# A nanobody against the helical face of a PH domain-containing protein

The binder, a nanobody, covers a mostly helical surface of a PH domain-containing protein from Gammaproteobacteria. One target helix presents acidic side chains near its start and aromatic rings farther along, while a second adds nonpolar and basic groups.

Target sequence: MKLRWSDRSTDDLAEIYWYIARNNPQNAKQWVDKLRKRARDAAHSALIGRIVPELGQADIREVFVEHYRIVYRVEDDGISVLTVFEGHRVLKL

Starting binder sequence: AVQLQASGGGFVQPGGSLRLSCAASGFTISDYDTGWFRQAPGKEREFVSAITRSGGTTYYADSVKGRFTISRDNSKNTVYLQMNSLRAEDTATYYCAAVGGFVTSQPPDYDYWGQGTQVTVSS

Predicted structure:
Amino acid sequence: MKLRWSDRSTDDLAEIYWYIARNNPQNAKQWVDKLRKRARDAAHSALIGRIVPELGQADIREVFVEHYRIVYRVEDDGISVLTVFEGHRVLKL
Amino acid sequence: AVQLQASGGGFVQPGGSLRLSCAASGFTISDYDTGWFRQAPGKEREFVSAITRSGGTTYYADSVKGRFTISRDNSKNTVYLQMNSLRAEDTATYYCAAVGGFVTSQPPDYDYWGQGTQVTVSS
Repeated sequence: MKLRWSDRSTDDLAEIYWYIARNNPQNAKQWVDKLRKRARDAAHSALIGRIVPELGQADIREVFVEHYRIVYRVEDDGISVLTVFEGHRVLKL
Repeated sequence: AVQLQASGGGFVQPGGSLRLSCAASGFTISDYDTGWFRQAPGKEREFVSAITRSGGTTYYADSVKGRFTISRDNSKNTVYLQMNSLRAEDTATYYCAAVGGFVTSQPPDYDYWGQGTQVTVSS
């Protein structure tokens, strides 16, 4: 199953990495690796994620790692990650 | 062949300026995140600056913030590092690198590396 990362979501991962790396670079790498793994797992079972409540669209779903939301579009052969962000922030697509 | 060609190094007095260039060939620079690293003799290669492929976000090591500016010119397939207010501790070989994923402070995460260009800051 395909896992694709939009330019926006790649920038989001960089932002998350650099925010954490200010205090602990090794922790930043481990955390971003957890986010990537969670997205990879979602690509194998795309409907396991819940419908994003802000949008209510059946093909826009999300999975979580603690406070982080991984928002993705369901595609015929996998998923496309649209954004990754801390859940206290406002969803912007 | 995929290449990154770093240039623009030289000798400069403290307080001076240099602009480094990193020209890409064999690939489109705007499809990659790009970073600059530097290495002084006897030290490990350390992160200097990075720019995302969207062009909207840049990162800097604390030691260079406010003095260095990374930028990109997609029409020339080139990334630049403008270095102002140079100090002796900025003396190093500077390397540019590109990554298909996202920029980090970790050299092993990068896919392509340019050859270094020497920057020497001395009275």

Every structure and outcome here is predicted, with no input from binding measurements. Numbering is sequential along each chain and follows no antibody scheme. Each design is built on and compared with the template, the best design so far.

## Around the acidic patch

Binder T52, in CDR2, rests against target D11. Can you tell whether T52I improves or worsens predicted binding? Neither; it looks neutral, and the template stays. Isoleucine still touches D11, and although binder S54 loses its hydrogen bond to that aspartate, the swap appears tolerable.

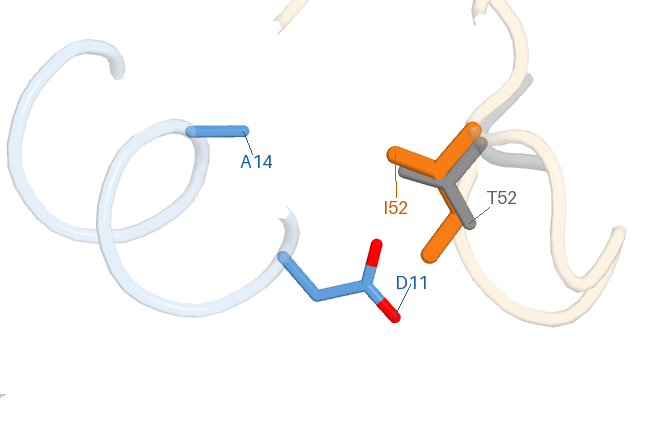
T52I is shown with the old side chain in gray, the new one in orange, and target D11 and A14 in blue. Dashes in these pictures mark polar contacts in a single prediction; the text follows the consensus of the predictions, so the two can differ.

Binder D33, in CDR1, sits near the like charge of target D11. True or false: D33S would cost the binder some predicted binding. False; it gains, and this design becomes the template. Serine makes no lasting target contact, but binder T52 now hydrogen-bonds to D11, and binder R53 gains a salt bridge to target D7 and a hydrogen bond to the target W5 backbone. Removing the repulsion probably lets CDR2 settle against the acidic patch.

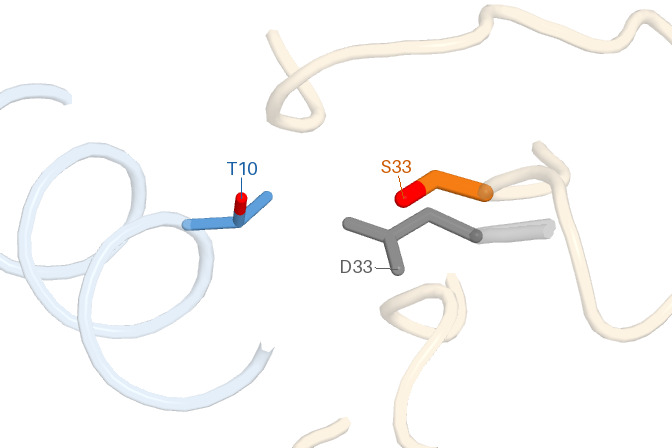
D33S is shown with target T10.

## Along the target helices

Binder Y59, in CDR2, lies against target A14 and W18 and hydrogen-bonds to the E15 backbone. Would you expect Y59R to loosen the binder's hold? No, the modelled hold is about the same, and the template keeps tyrosine. Arginine retains only the W18 contact, while binder F102 trades target A14, Y17 and V32 for W5. The contacts do not explain why these losses cost so little.

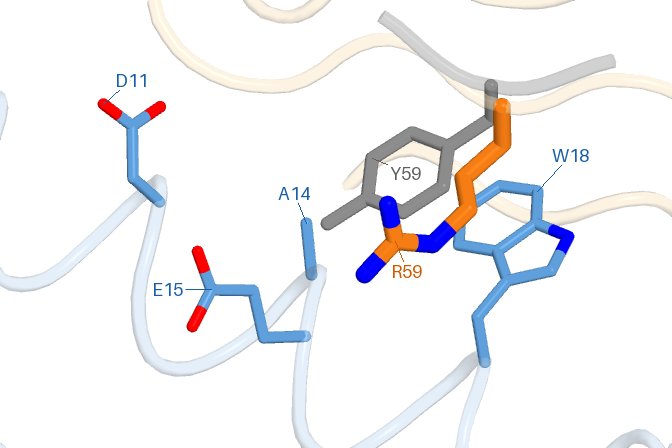
Y59R is shown with target D11, A14, E15 and W18.

Binder F102, in CDR3, nestles among target L13, A14, Y17, V32 and R36. Would F102S count as an affinity-maturing mutation? No, predicted affinity stays flat, so it is not adopted. Serine touches L13 and hydrogen-bonds to the target backbone at T10 and A14, which may offset the loss of the ring.

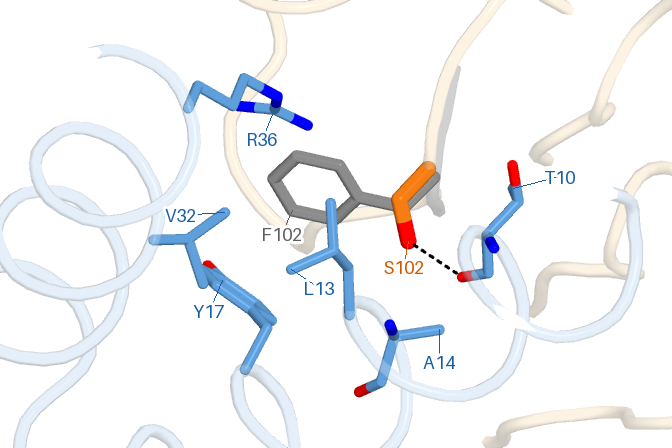
F102S is shown with target T10, L13, A14, Y17, V32 and R36.

Binder T52 both touches and hydrogen-bonds to target D11. Does T52K sacrifice binding strength? Yes, predicted strength falls sharply. The binder can no longer be placed reliably on the target, so there are no contacts to interpret. An opposite charge near D11 evidently guarantees nothing.

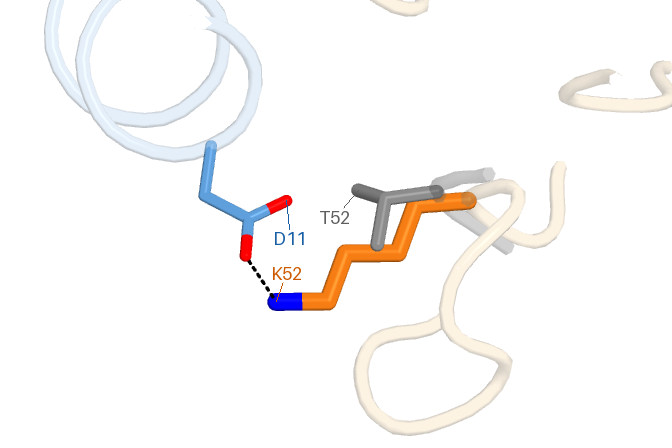
T52K is shown with target D11.

Binder T104, in CDR3, leans on target Y17. Relative to the template, would T104G be expected to raise or lower binding? Lower it, most likely. Glycine only grazes target Y17 and W18. Binder V103 and Y59 lose their hydrogen bonds to target W18 and E15, respectively, and binder D109 loses its packing against target K29. With no side chain here, the loop probably covers less surface and moves more freely.

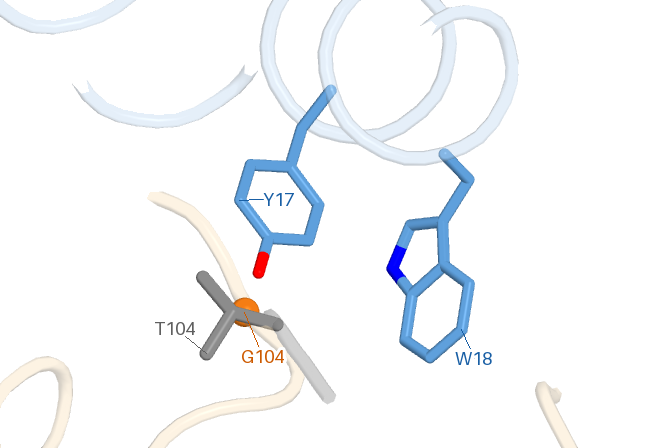
T104G is shown with target Y17 and W18.

Binder T52 still supplies the template's hydroxyl partner for target D11. Can you tell whether T52R improves or worsens predicted binding? It worsens it. Arginine lies against D11, forms a salt bridge with it and bonds to its backbone. However, binder R53 loses its bond to target W5, and binder Y59 lets go of target A14 and E15. In this template, a long side chain seems to disturb its neighbors more than it helps.

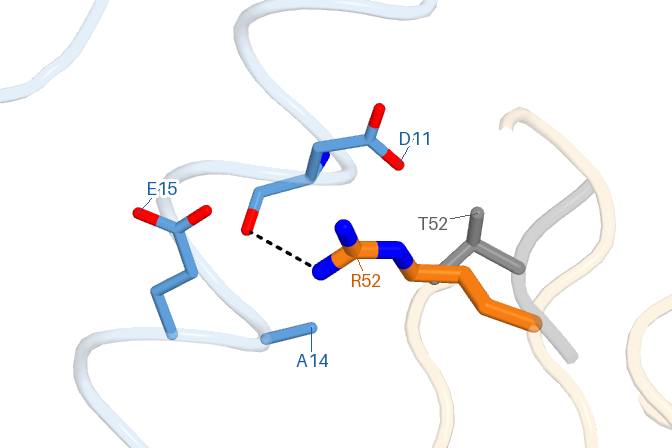
T52R is shown with target D11, A14 and E15.

## CDR3 beside the aromatic pair

Binder V103 hydrogen-bonds through its backbone to target W18. True or false: V103A would cost some binding. False; predicted binding is retained, and the template is unchanged. Alanine makes the same bond, suggesting that the main chain matters more here than the side chain.

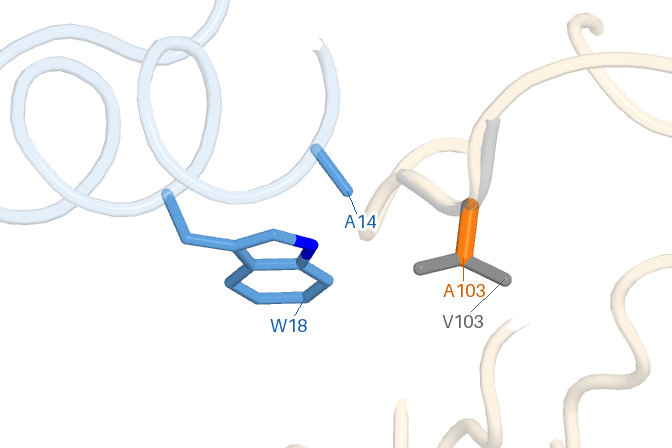
V103A is shown with target A14 and W18.

Next door, binder T104 rests on target Y17. Would you expect T104N to loosen the binder's hold? No, the modelled hold tightens, and T104N joins D33S in the template. Asparagine stays against Y17, and binder Q106 gains a hydrogen bond to that tyrosine. The benefit may come from a loop shape that positions Q106 better.

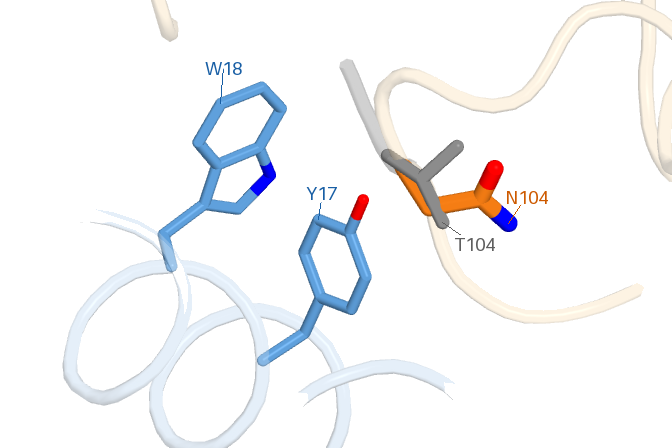
T104N is shown with target Y17 and W18.

## CDR2 at the start of the first helix

Binder R53 now forms a salt bridge with target D7 and hydrogen-bonds to target T10 and the W5 and S6 backbone. Would R53S be considered affinity-maturing? No, it erodes predicted affinity. Serine hardly reaches D7, binder S54 loses its packing there, and binder T52 loses its bond to target D11. Serine is probably too short, as well as uncharged, to sustain this network.

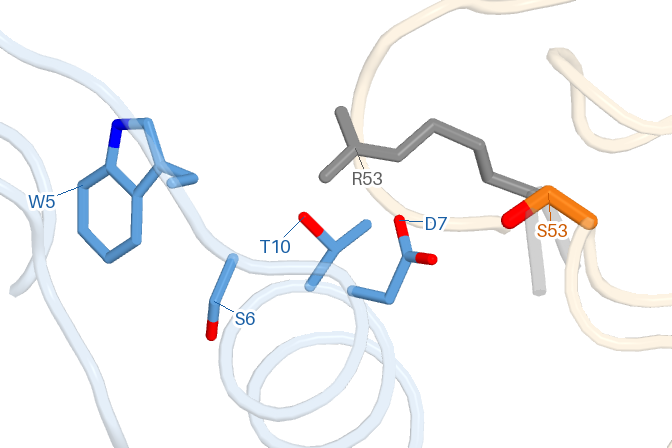
R53S is shown with target W5, S6, D7 and T10.

R53M puts a long, neutral side chain in place of the same arginine, the partner of target W5, S6, D7 and T10. Does it sacrifice binding strength? Yes, computed strength drops. Methionine only brushes D7, and binder T52 and S54 suffer the same losses as with serine. Length alone appears insufficient.

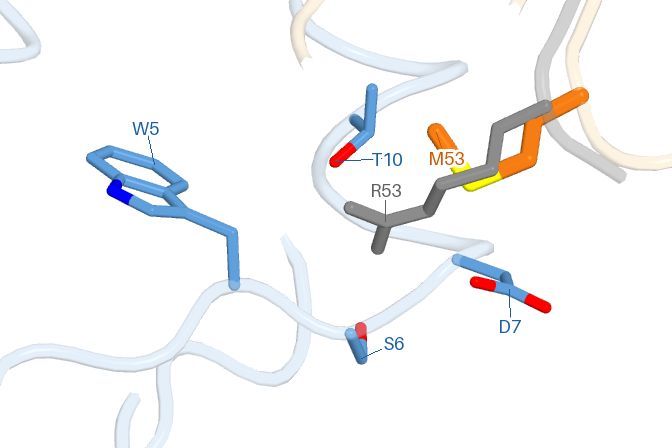
R53M is shown with target W5, S6, D7 and T10.

R53L offers those four target residues a branched, nonpolar side chain. Relative to the template, would it be expected to raise or lower binding? Lower it, most likely, so R53 stays. Leucine does sit against target D7 and T10, but supplies no polar bonds. All three replacements suggest that arginine's charged, hydrogen-bonding tip is what counts.

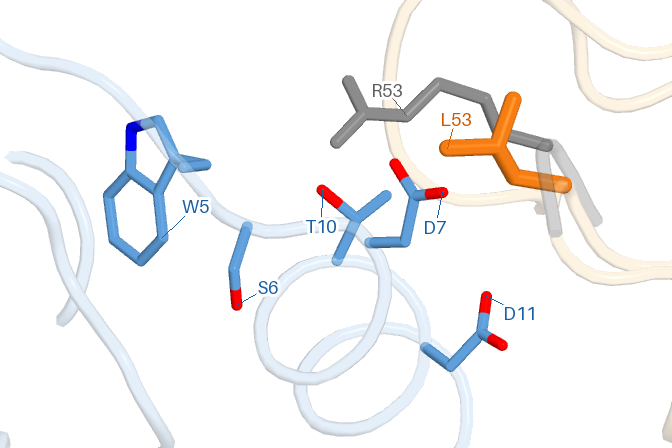
R53L is shown with target W5, S6, D7, T10 and D11.

Binder T52 hydrogen-bonds to target D11 in the N104 template too. Can you tell whether T52K improves or worsens predicted binding here? Neither; this time it looks neutral, and threonine is kept. Lysine lies against D11 and forms a salt bridge, while binder R53 loses its hydrogen bonds to target W5, S6 and T10. Binder F102 now reaches T10, and binder Q106 touches target Y17 and bonds to the P25 backbone. Gains may balance losses, and the contrast with the earlier T52K design suggests that a mutation's effect depends on the rest of the binder.

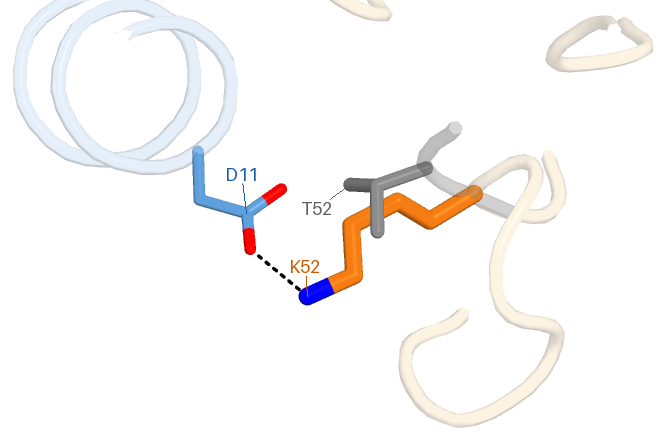
T52K is shown with target D11.

## CDR3 between the helices

Binder F102 contacts target L13, A14, Y17, V32 and R36. True or false: F102Y would cost some binding. False; predicted binding improves, and the template takes on F102Y. Tyrosine keeps all those partners, while binder S105 and Q106 gain packing against Y17, and Q106 against target K29 too. No target hydrogen bond appears for the new hydroxyl, so it may act indirectly by helping to seat the loop.

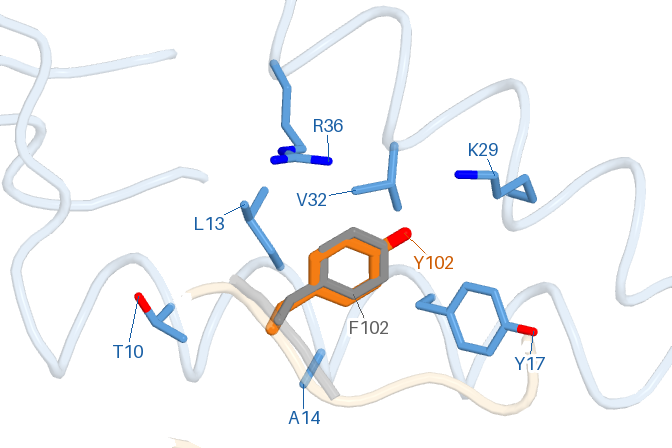
F102Y is shown with target T10, L13, A14, Y17, K29, V32 and R36.

Binder G101 makes only glancing contact with target T10. Would you expect G101N to loosen the binder's hold? Yes, the modelled hold loosens greatly. The binder adopts a different pose, with asparagine just skimming target W5, L13 and R36. The original fit may need glycine's small size or backbone freedom.

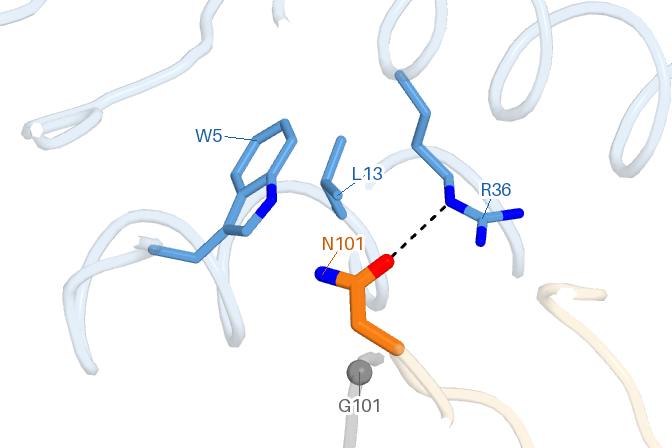
G101N is shown with target W5, L13 and R36.

Binder Y102 spans target L13, A14, Y17, V32 and R36. Would Y102W be considered affinity-maturing? No, it severely erodes predicted affinity. The binder shifts, and tryptophan keeps only L13 and R36. Binder R53 and V103 lose their hydrogen bonds to target T10 and W18, respectively, and binder S54 no longer rests on target D7. The double ring is probably too bulky for this space.

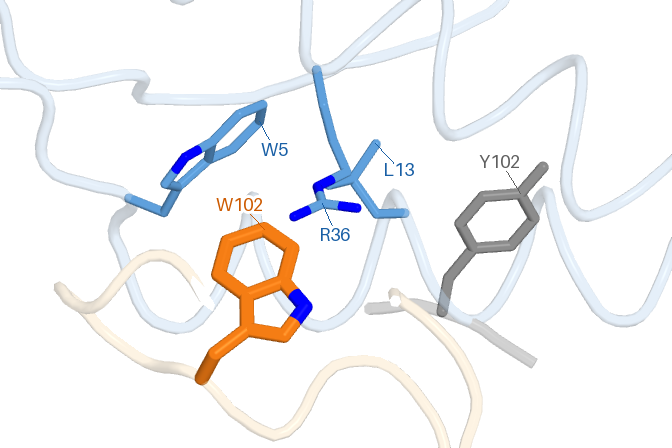
Y102W is shown with target W5, L13 and R36, with the old binder laid onto the new pose.

## CDR1 and the later part of CDR3

Binder S33 has no persistent contact with the target. Does S33T sacrifice binding strength? Yes, predicted strength falls steeply, and no dependable pose emerges. Contacts cannot explain this, though the added methyl group might crowd the neighboring binder loops.

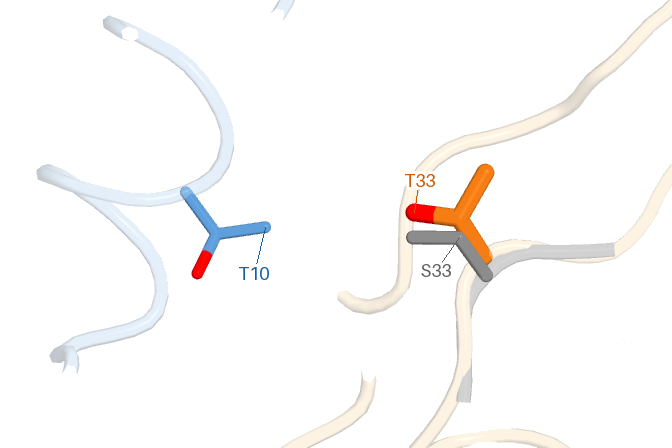
S33T is shown with target T10, with the variant laid onto the earlier design's pose.

Binder Q106 hydrogen-bonds to target Y17 and lies against both it and K29. Relative to the template, would Q106L be expected to raise or lower binding? Lower it, most likely. Leucine finds no stable partner, and the binder sits differently on the target. The glutamine amide probably helps anchor this end of the interface.

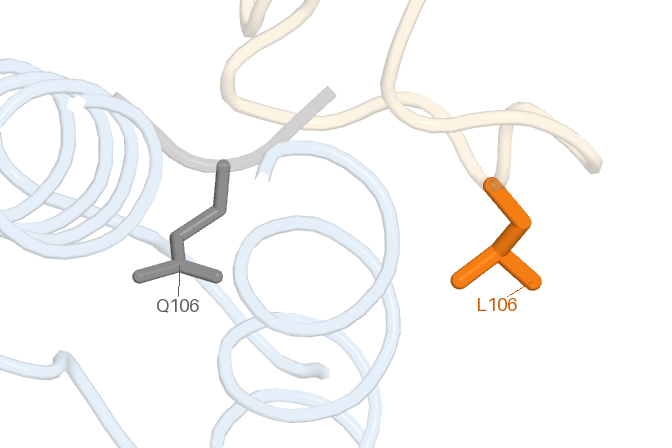
Q106L is shown with the old binder laid onto the new pose and no target residue close enough to draw.

Binder S105 bonds to target Y17 through both backbone and side chain, and rests against Y17 and W18. Can you tell whether S105T improves or worsens predicted binding? It worsens it, so serine stays. Threonine preserves the hydrogen bonds and the W18 contact, but both it and binder Q106 lose their packing against Y17. Its branch may prevent a close fit.

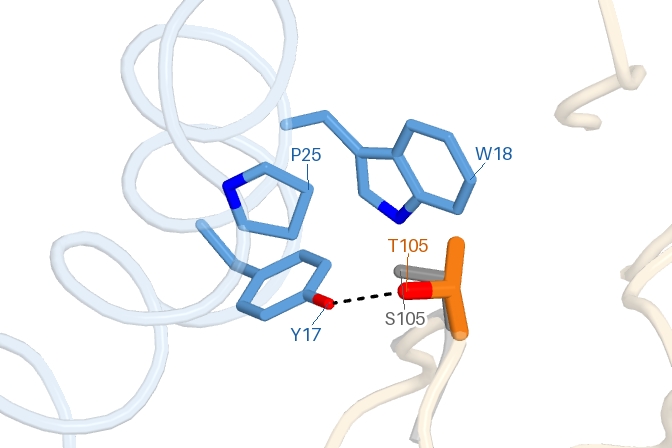
S105T is shown with target Y17, W18 and P25.

## The whole interface

The best design carries D33S, F102Y and T104N. It is predicted to bind far better than the starting design, and its interface is modelled with confidence.

Final binder sequence: AVQLQASGGGFVQPGGSLRLSCAASGFTISDYSTGWFRQAPGKEREFVSAITRSGGTTYYADSVKGRFTISRDNSKNTVYLQMNSLRAEDTATYYCAAVGGYVNSQPPDYDYWGQGTQVTVSS

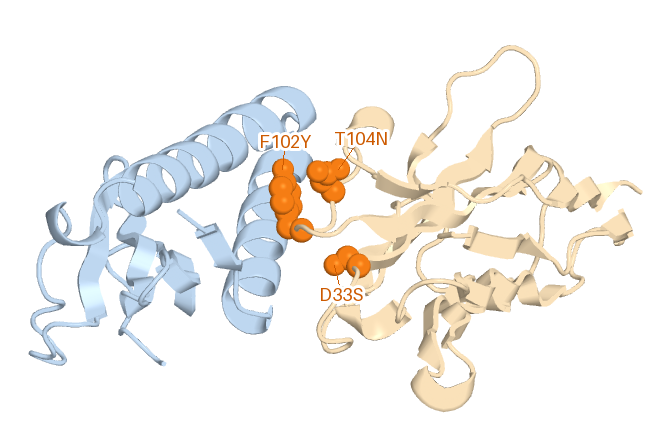
The final complex is shown with the target in pale blue, the binder in pale orange, and the side chains that differ from the start as orange spheres.

At the target's acidic patch, the predictions favor binder R53, which ties target D7 to T10 and the nearby backbone, with the hydroxyls of binder T52 and S54 facing target D11. At binder position 33 they favor a small, neutral, unbranched serine.

Between the helices, binder position 102 does best with tyrosine, ahead of phenylalanine and serine. Around target Y17, the predictions favor the polar binder residues N104, S105 and Q106. Binder F47 and Y59 cover target W18, and binder D109 pairs with target K29, though F47 and D109 are not varied here. Binder position 59 tolerates arginine, and position 103, which bonds through its backbone, tolerates alanine.

Within the binder, the predictions disfavor aspartate at 33, uncharged replacements for R53, glycine at 104 and leucine at 106. Long basic side chains at 52 are neutral at best. Added bulk is also disfavored where the fit appears close: threonine at 33 or 105, asparagine at 101 and tryptophan at 102.